Design review of a minibinder against integration host factor subunit beta

The only tryptophan in integration host factor subunit beta, a bacterial DNA-bending protein, sits in its last helix, at one end of a site that spans helices and strands. The effects described here were not measured, but computed from the interfaces of predicted structures.

Target sequence: MSTTKSDLINKLADNYPNFLRKDLNKLVDIFLNELKTSLKRKERVELRDIFSLEPRLNKARYARNPKTNEKVFVKEKHSVLFKCSKIWLKRINEDI

Starting 94-residue minibinder: DEEEKKLMKEAKKEEKAAKIMARILNKLLEEMDDDDDELEVEDEEDDEEDKPKKKKYKLTIENLNEIAKRNGIPNAYGPLYSIFDALKEMAKNQ

The predicted pose of the binder on its target:
Amino acid sequence: MSTTKSDLINKLADNYPNFLRKDLNKLVDIFLNELKTSLKRKERVELRDIFSLEPRLNKARYARNPKTNEKVFVKEKHSVLFKCSKIWLKRINEDI
Amino acid sequence: DEEEKKLMKEAKKEEKAAKIMARILNKLLEEMDDDDDELEVEDEEDDEEDKPKKKKYKLTIENLNEIAKRNGIPNAYGPLYSIFDALKEMAKNQ
Repeated sequence: MSTTKSDLINKLADNYPNFLRKDLNKLVDIFLNELKTSLKRKERVELRDIFSLEPRLNKARYARNPKTNEKVFVKEKHSVLFKCSKIWLKRINEDI
Repeated sequence: DEEEKKLMKEAKKEEKAAKIMARILNKLLEEMDDDDDELEVEDEEDDEEDKPKKKKYKLTIENLNEIAKRNGIPNAYGPLYSIFDALKEMAKNQ
């Protein structure tokens, strides 16, 4: 059973066979750790011409489970508002 | 009439792509760090104004490469840039 992280590492390994898979895994860890650290500090992340991440705090609340129609307590959590740059979105959409 | 439909179709494509990318990033962050408690930032402020010096951390490919070098992985610019291309491909293969 593959995870999203393993899928990412597989794609990197395909493009960079000269790098050890463990080194590629560490690079992904470094990237994700730096993202997490910035978001935990409630700092906006902006990668030029790629994307930006704006942290949000979703306060604790009650919501309804649409399957059971029961009230569910939703814990306070941090969420991320993702914004793709215009250039990066254009590259995604041009793959017809 | 058809121009309006075309603009709405393009707007839907952009919104869908952004949602897919956000979902992938969120899943990566959860897989990496799914039982982490919030880190409490301890503010130790000295009585002197300019100490300690606060560094605002800006996420860049250059910073990531410096961290990679400290972890024994020199010349990581290629793979670091490729992370974003791989995320794009994963979004296309939804």

The starting design was the first lead. Edited positions belong to the binder, and the residues they touch belong to the target.

Trial 1. The edits were M to R at position 21, L to I at 39 and P to L at 79. In helix 1, M21 had rested on F82 and W88. In strand 1, L39 had met K40, and in helix 4, P79 had covered Y16, F19, L24 and L27. The set was predicted to match the current lead. R21 added C84, I39 moved to V80 and L79 kept the proline's partners, suggesting that either nonpolar side chain could cover that patch.

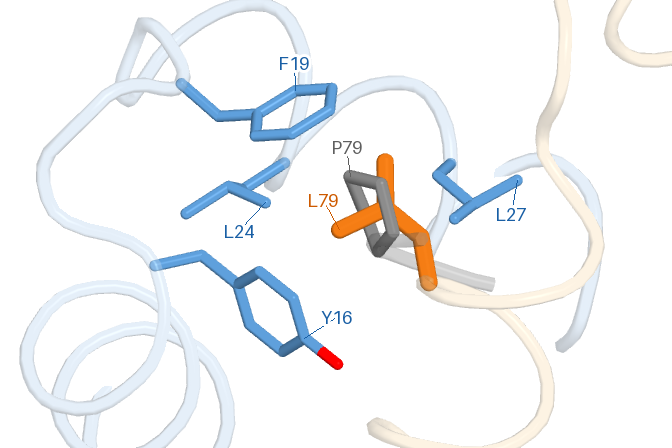
P to L at position 79 beside target Y16, F19, L24 and L27, with the old side chain gray, the new one orange and target residues blue. Only one of the repeated predictions is pictured each time, with dashes for its possible hydrogen bonds; only those that persist from model to model count as bonds in the text.

Trial 2. The edits were E to Q at position 14, L to F at 29 and A to D at 86, where the old residues had touched L89, L32 and K11, respectively. They likely made the binder neither tighter nor looser than the current lead. Q14 hydrogen-bonded to the C84 backbone, F29 shifted to L35 and K36, and D86 added L8. Losses elsewhere, including the hydrogen bond from binder S82 to target Y16, may have offset these gains.

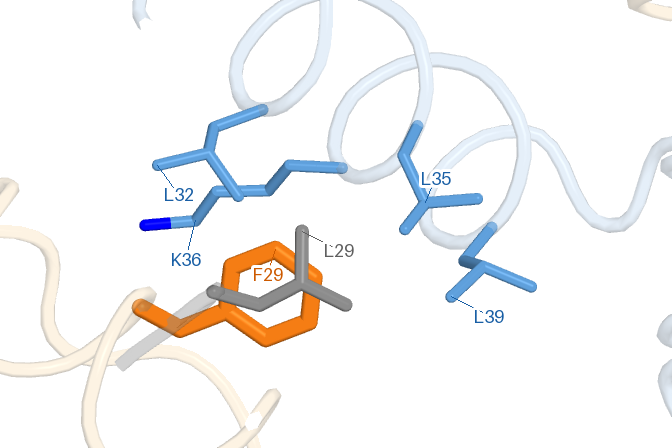
L to F at position 29, with target L32, L35, K36 and L39.

Trial 3. Helix 1 received A to I at position 18 and K to V at 27. A18 had lain against F82, and K27 against T4. By prediction, this was probably a neutral change. I18 also reached C84 and L89, while V27 stayed on T4, so there seemed to be spare room at 18 but little reward for filling it.

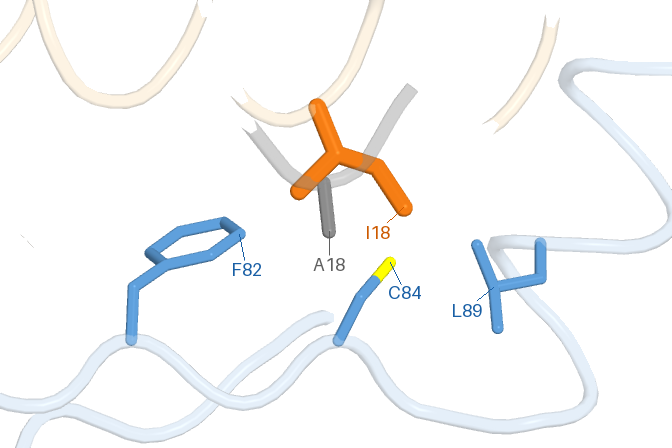
A to I at position 18, with target F82, C84 and L89.

Trial 4. The edits were M to F at position 21, K to M at 92 and N to H at 93. M21 had contacted F82 and W88, while K92 and N93, ending helix 4, had only grazed D95 and K11, respectively. Following these edits, the target was expected to be bound about as well as by the current lead. F21 exchanged W88 for F51, apparently an even trade between aromatic partners, and M92 and H93 made no lasting contact.

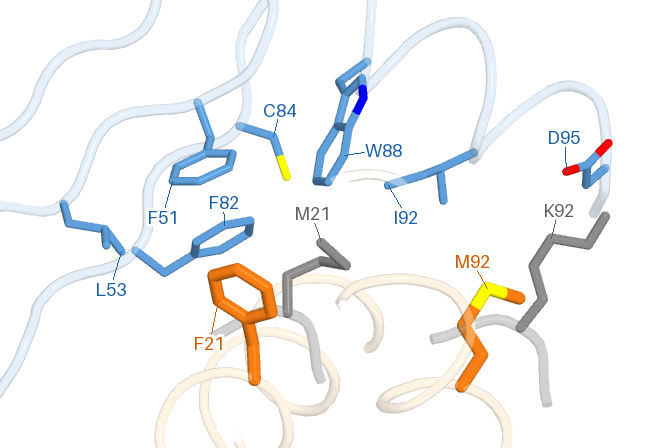
M to F at position 21 and K to M at 92, with target F51, L53, F82, C84, W88, I92 and D95.

Trial 5. The edits were Y to W at position 57 and L to K at 64. In strand 2, Y57 had brushed E43, and in helix 3, L64 had nestled against I30, F31 and E34. Predicted association was disfavored relative to the current lead. The variant could not be placed reliably, so its contacts were unknown. Burying lysine against I30 and F31 was a plausible cost, though the bulkier tryptophan could also have contributed.

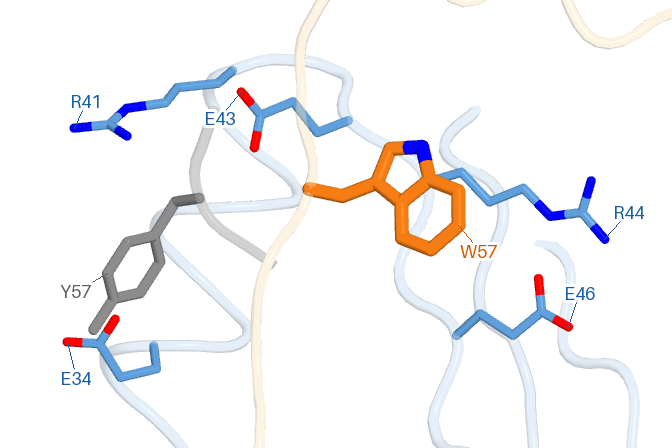
Y to W at position 57, laid onto the earlier design's pose, with target E34, R41, E43, R44 and E46.

Trial 6. The edits were L to M at position 59, N to A at 71 and A to L at 86. The loop residue L59 had touched E34, L35 and V45, N71 had met K26 and I30, and A86 had met K11. Computed binding was essentially unaffected. M59 added F31, L47 and a backbone hydrogen bond with E46, and L86 added L8 and L12. A71 nearly lost its partners, perhaps cancelling the extra hydrophobic contact.

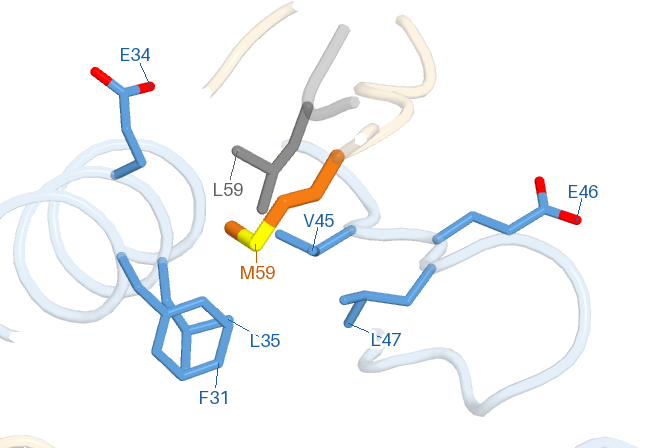
L to M at position 59, with target F31, E34, L35, V45, E46 and L47.

Trial 7. The edits were M to K at position 32 and E to D at 89. M32 had leaned on L32 and N33, and E89 had formed a salt bridge with K11. The pair was predicted to stand level with the current lead. K32 only skimmed the surface, and the shorter D89 touched K11 without the bridge. Neither original interaction appeared essential.

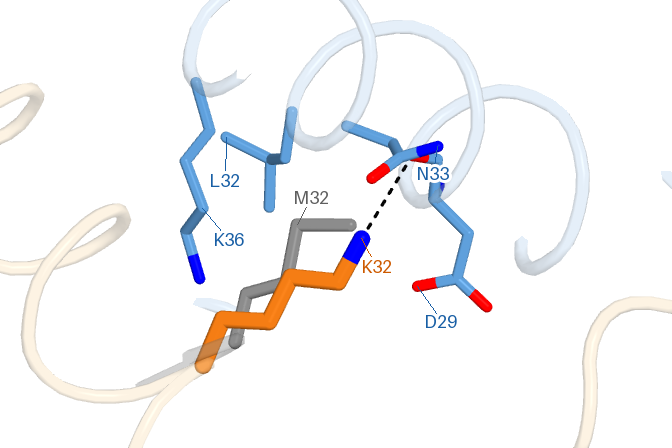
M to K at position 32, with target D29, L32, N33 and K36.

Trial 8. The edits were A to V at position 17, E to L at 31 and I to N at 73. A17 had grazed I92 and N93, E31 had hydrogen-bonded to T4 and the K5 backbone, and I73, in a loop, had covered F19, D23, K26 and L27. The model made this a likely looser binder than the current lead. The pose shifted, with V17 on I92, L31 disengaged and N73 on Y16 and F19. Leucine's side chain cannot hydrogen-bond and asparagine suits a greasy patch poorly, so either could have been responsible.

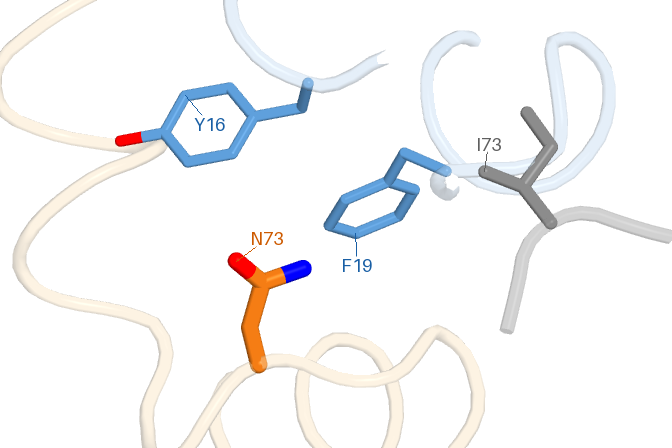
I to N at position 73, with the old binder laid onto the new pose, beside target Y16 and F19.

Trial 9. Helix 4 received K to A at position 88 and K to R at 92. K88 had touched I92, and K92 had just reached D95. The prediction was for a probably better binder, which became the current lead. A88 kept I92, while R92 lay against I92, hydrogen-bonded to the R91 backbone and formed a salt bridge with E94. Binder F84 also gained a backbone hydrogen bond to target W88. Arginine's broad charged group plausibly suited the acidic tail, although trimming position 88 may have helped too.

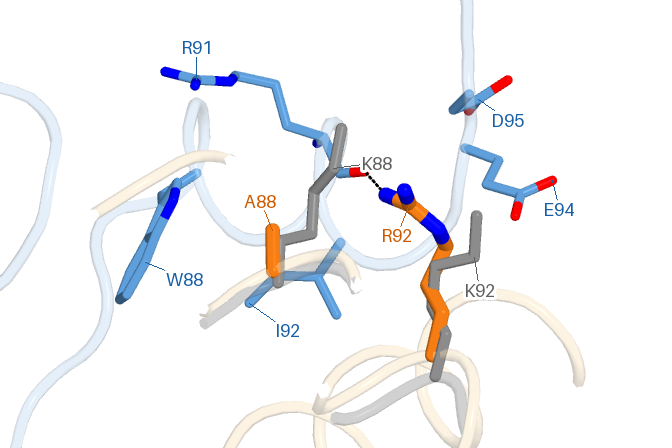
K to R at position 92 and K to A at 88, with target W88, R91, I92, E94 and D95.

Trial 10. The edits were K to R at position 13, K to Y at 54 and K to R at 56. K13 had touched N93, while K54 and K56, leading into strand 2, had scarcely met K42 and E46, respectively. The target was now expected to be bound better than by the current lead, and all three edits were carried forward. R13 formed a salt bridge with D95 and a hydrogen bond to the N93 backbone. Y54 lay across K42, E54 and P55, hydrogen-bonding to the P55 backbone, and R56 paired with E46 despite the like charge of nearby R44. Turning light contacts into specific ones probably helped, but no edit was tested alone.

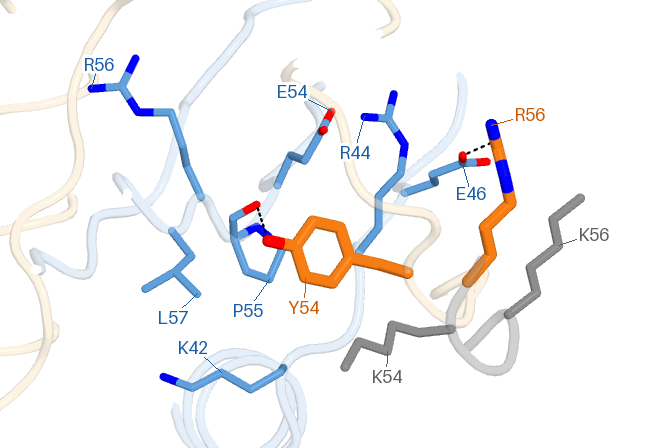
K to Y at position 54 and K to R at 56, with target K42, R44, E46, E54, P55, R56 and L57.

Trial 11. The edits were L to V at position 59 and I to T at 83. In the current lead, L59 had touched V45 and L47 and made a backbone hydrogen bond with E46, while I83, in helix 4, had sat against L12, V28 and F31. Modelled association was less favorable than the lead's. V59 kept its hydrophobic partners and added E34 but lost the hydrogen bond, and T83 touched only L8. Small, polar threonine probably underfilled the hydrophobic patch, though valine may have shared the cost.

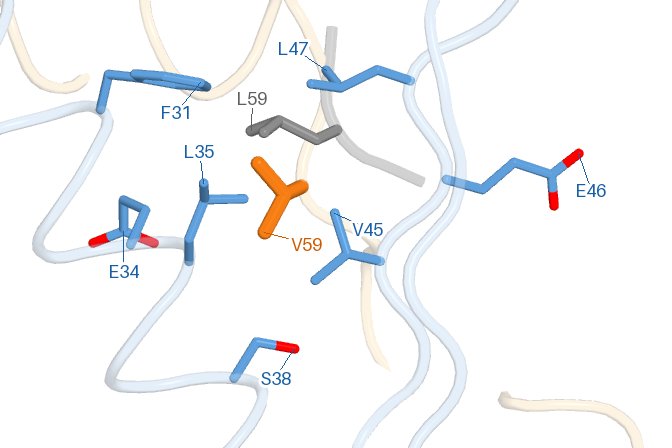
L to V at position 59, with target F31, E34, L35, S38, V45, E46 and L47.

Trial 12. The edits were M to Y at position 21, N to P at 75 and D to Y at 85. M21 had contacted F82, C84, W88 and I92, N75 had brushed F19, and D85 had formed a salt bridge with R91. Predicted binding suffered relative to the current lead. Y21 traded C84 for F51, P75 still hardly met F19, and Y85 rested on W88 without the bridge. Since R and F had been tolerated at 21, the lost charge pair seemed a likelier cause than bulk there.

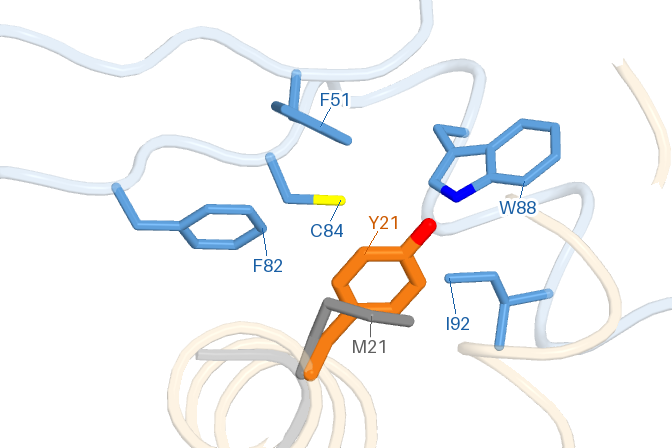
M to Y at position 21, with target F51, F82, C84, W88 and I92.

Trial 13. The edits were K to F at position 27 and I to L at 73. K27 had touched T4, and I73 had covered F19, D23, K26 and L27. The pair was predicted to underperform the current lead by a wide margin. F27 stayed on T4 and L73 lost F19, while the pose shifted and binder helix 1 lost interactions with target L89 and N93. The local contacts did not explain so large a drop, since the F19 contact had also vanished in trial 1 without penalty.

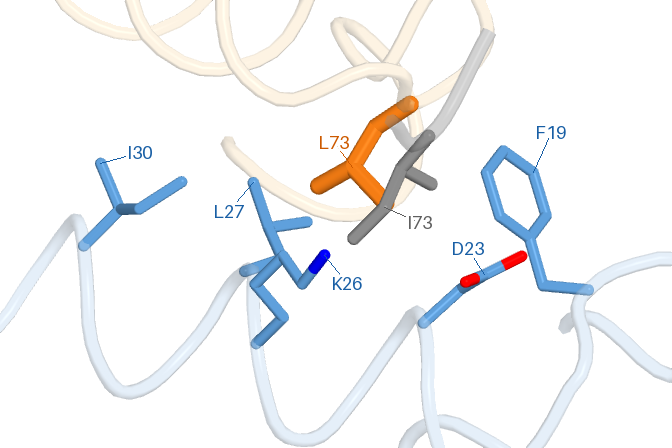
I to L at position 73, with target F19, D23, K26, L27 and I30.

Trial 14. The edits were V to I at position 41 and R to D at 92. In strand 1, V41 had grazed F82, while R92 had engaged R91, I92 and E94. The predicted result was a likely looser binder than the current lead. I41 reached L53, V80 and F82, but D92 gave up the arginine's interactions and sat near D95. Replacing a salt bridge with repulsion probably outweighed the added packing.

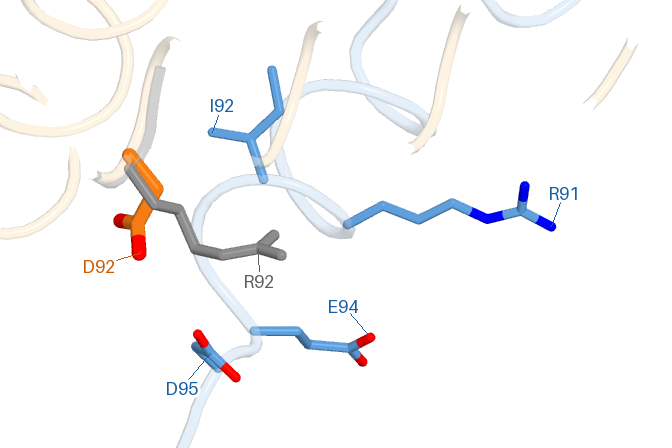
R to D at position 92, with target R91, I92, E94 and D95.

Trial 15. The edits were D to W at position 37 and E to G at 42. In strand 1, D37 had lightly touched K42, H78 and V80, and just beyond it E42 had skimmed L81 and F82. This was computed to be a probable improvement and became the current lead. W37 spread over K36, L39, K40, H78 and V80, and G42 made a backbone hydrogen bond with F82. The large ring likely covered nonpolar surface that aspartate could not, while flexible glycine may have eased strand pairing.

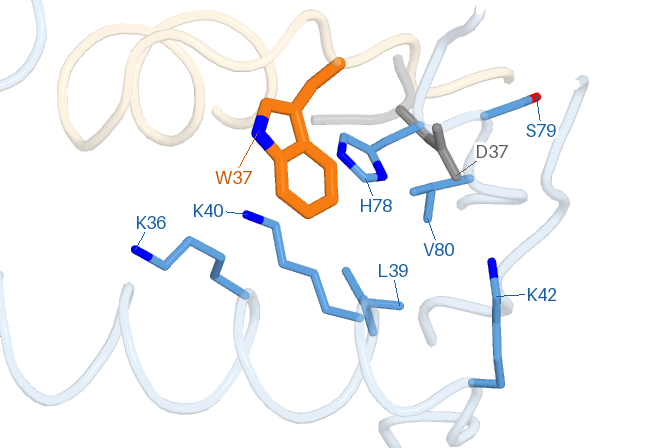
D to W at position 37, with target K36, L39, K40, K42, H78, S79 and V80.

Trial 16. Helix 1 received K to R at position 16 and N to E at 26, where neither old residue had held a persistent contact. The target was expected to be bound about as well as by the current lead, which was retained. R16 and E26 also stayed clear of the target, probably explaining the lack of effect.

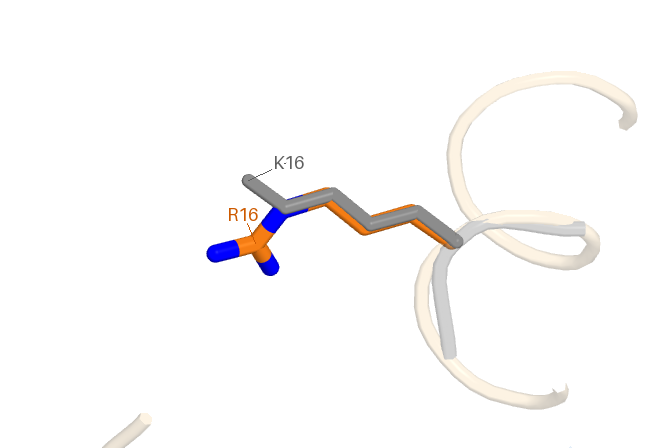
K to R at position 16, with no target residue close enough to be drawn.

The best design came from trial 15 and carried the edits of trials 9, 10 and 15. It had a confidently modelled interface and was predicted to bind far better than the start.

Final sequence: DEEEKKLMKEAKREEKAAKIMARILNKLLEEMDDDDWELEVGDEEDDEEDKPKYKRYKLTIENLNEIAKRNGIPNAYGPLYSIFDALAEMARNQ

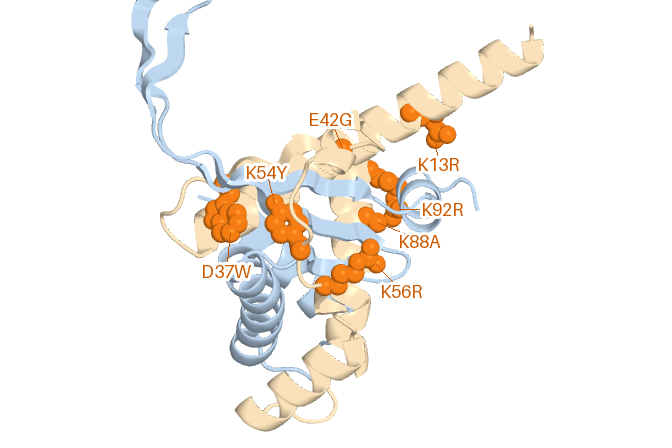
The whole final complex, with the target pale blue, the binder pale orange and side chains that differ from the start as orange spheres.

The predictions favored a hydrophobic center, with binder L59, L64, I73, P79, I83 and F84 covering target Y16, F19, L27, I30, F31, V45 and L47, and binder M21 and L25 against target F82. Binder backbone paired with target R44 and E46 on one strand and H78, V80 and F82 on another. Around the edge, the favored design had arginines at 13, 56 and 92 facing target D95, E46 and E94, aromatic rings at 37 and 54, and small residues at 42 and 88. It also kept binder E31 on target T4 and binder D85 on target R91.

The predictions argued against polar or charged side chains at 64, 73 and 83, an acid at 92 and loss of the acid at 85. Even leucine at 73, paired with phenylalanine at 27, fared very poorly. Because every trial combined edits, these preferences for individual positions remained inferences.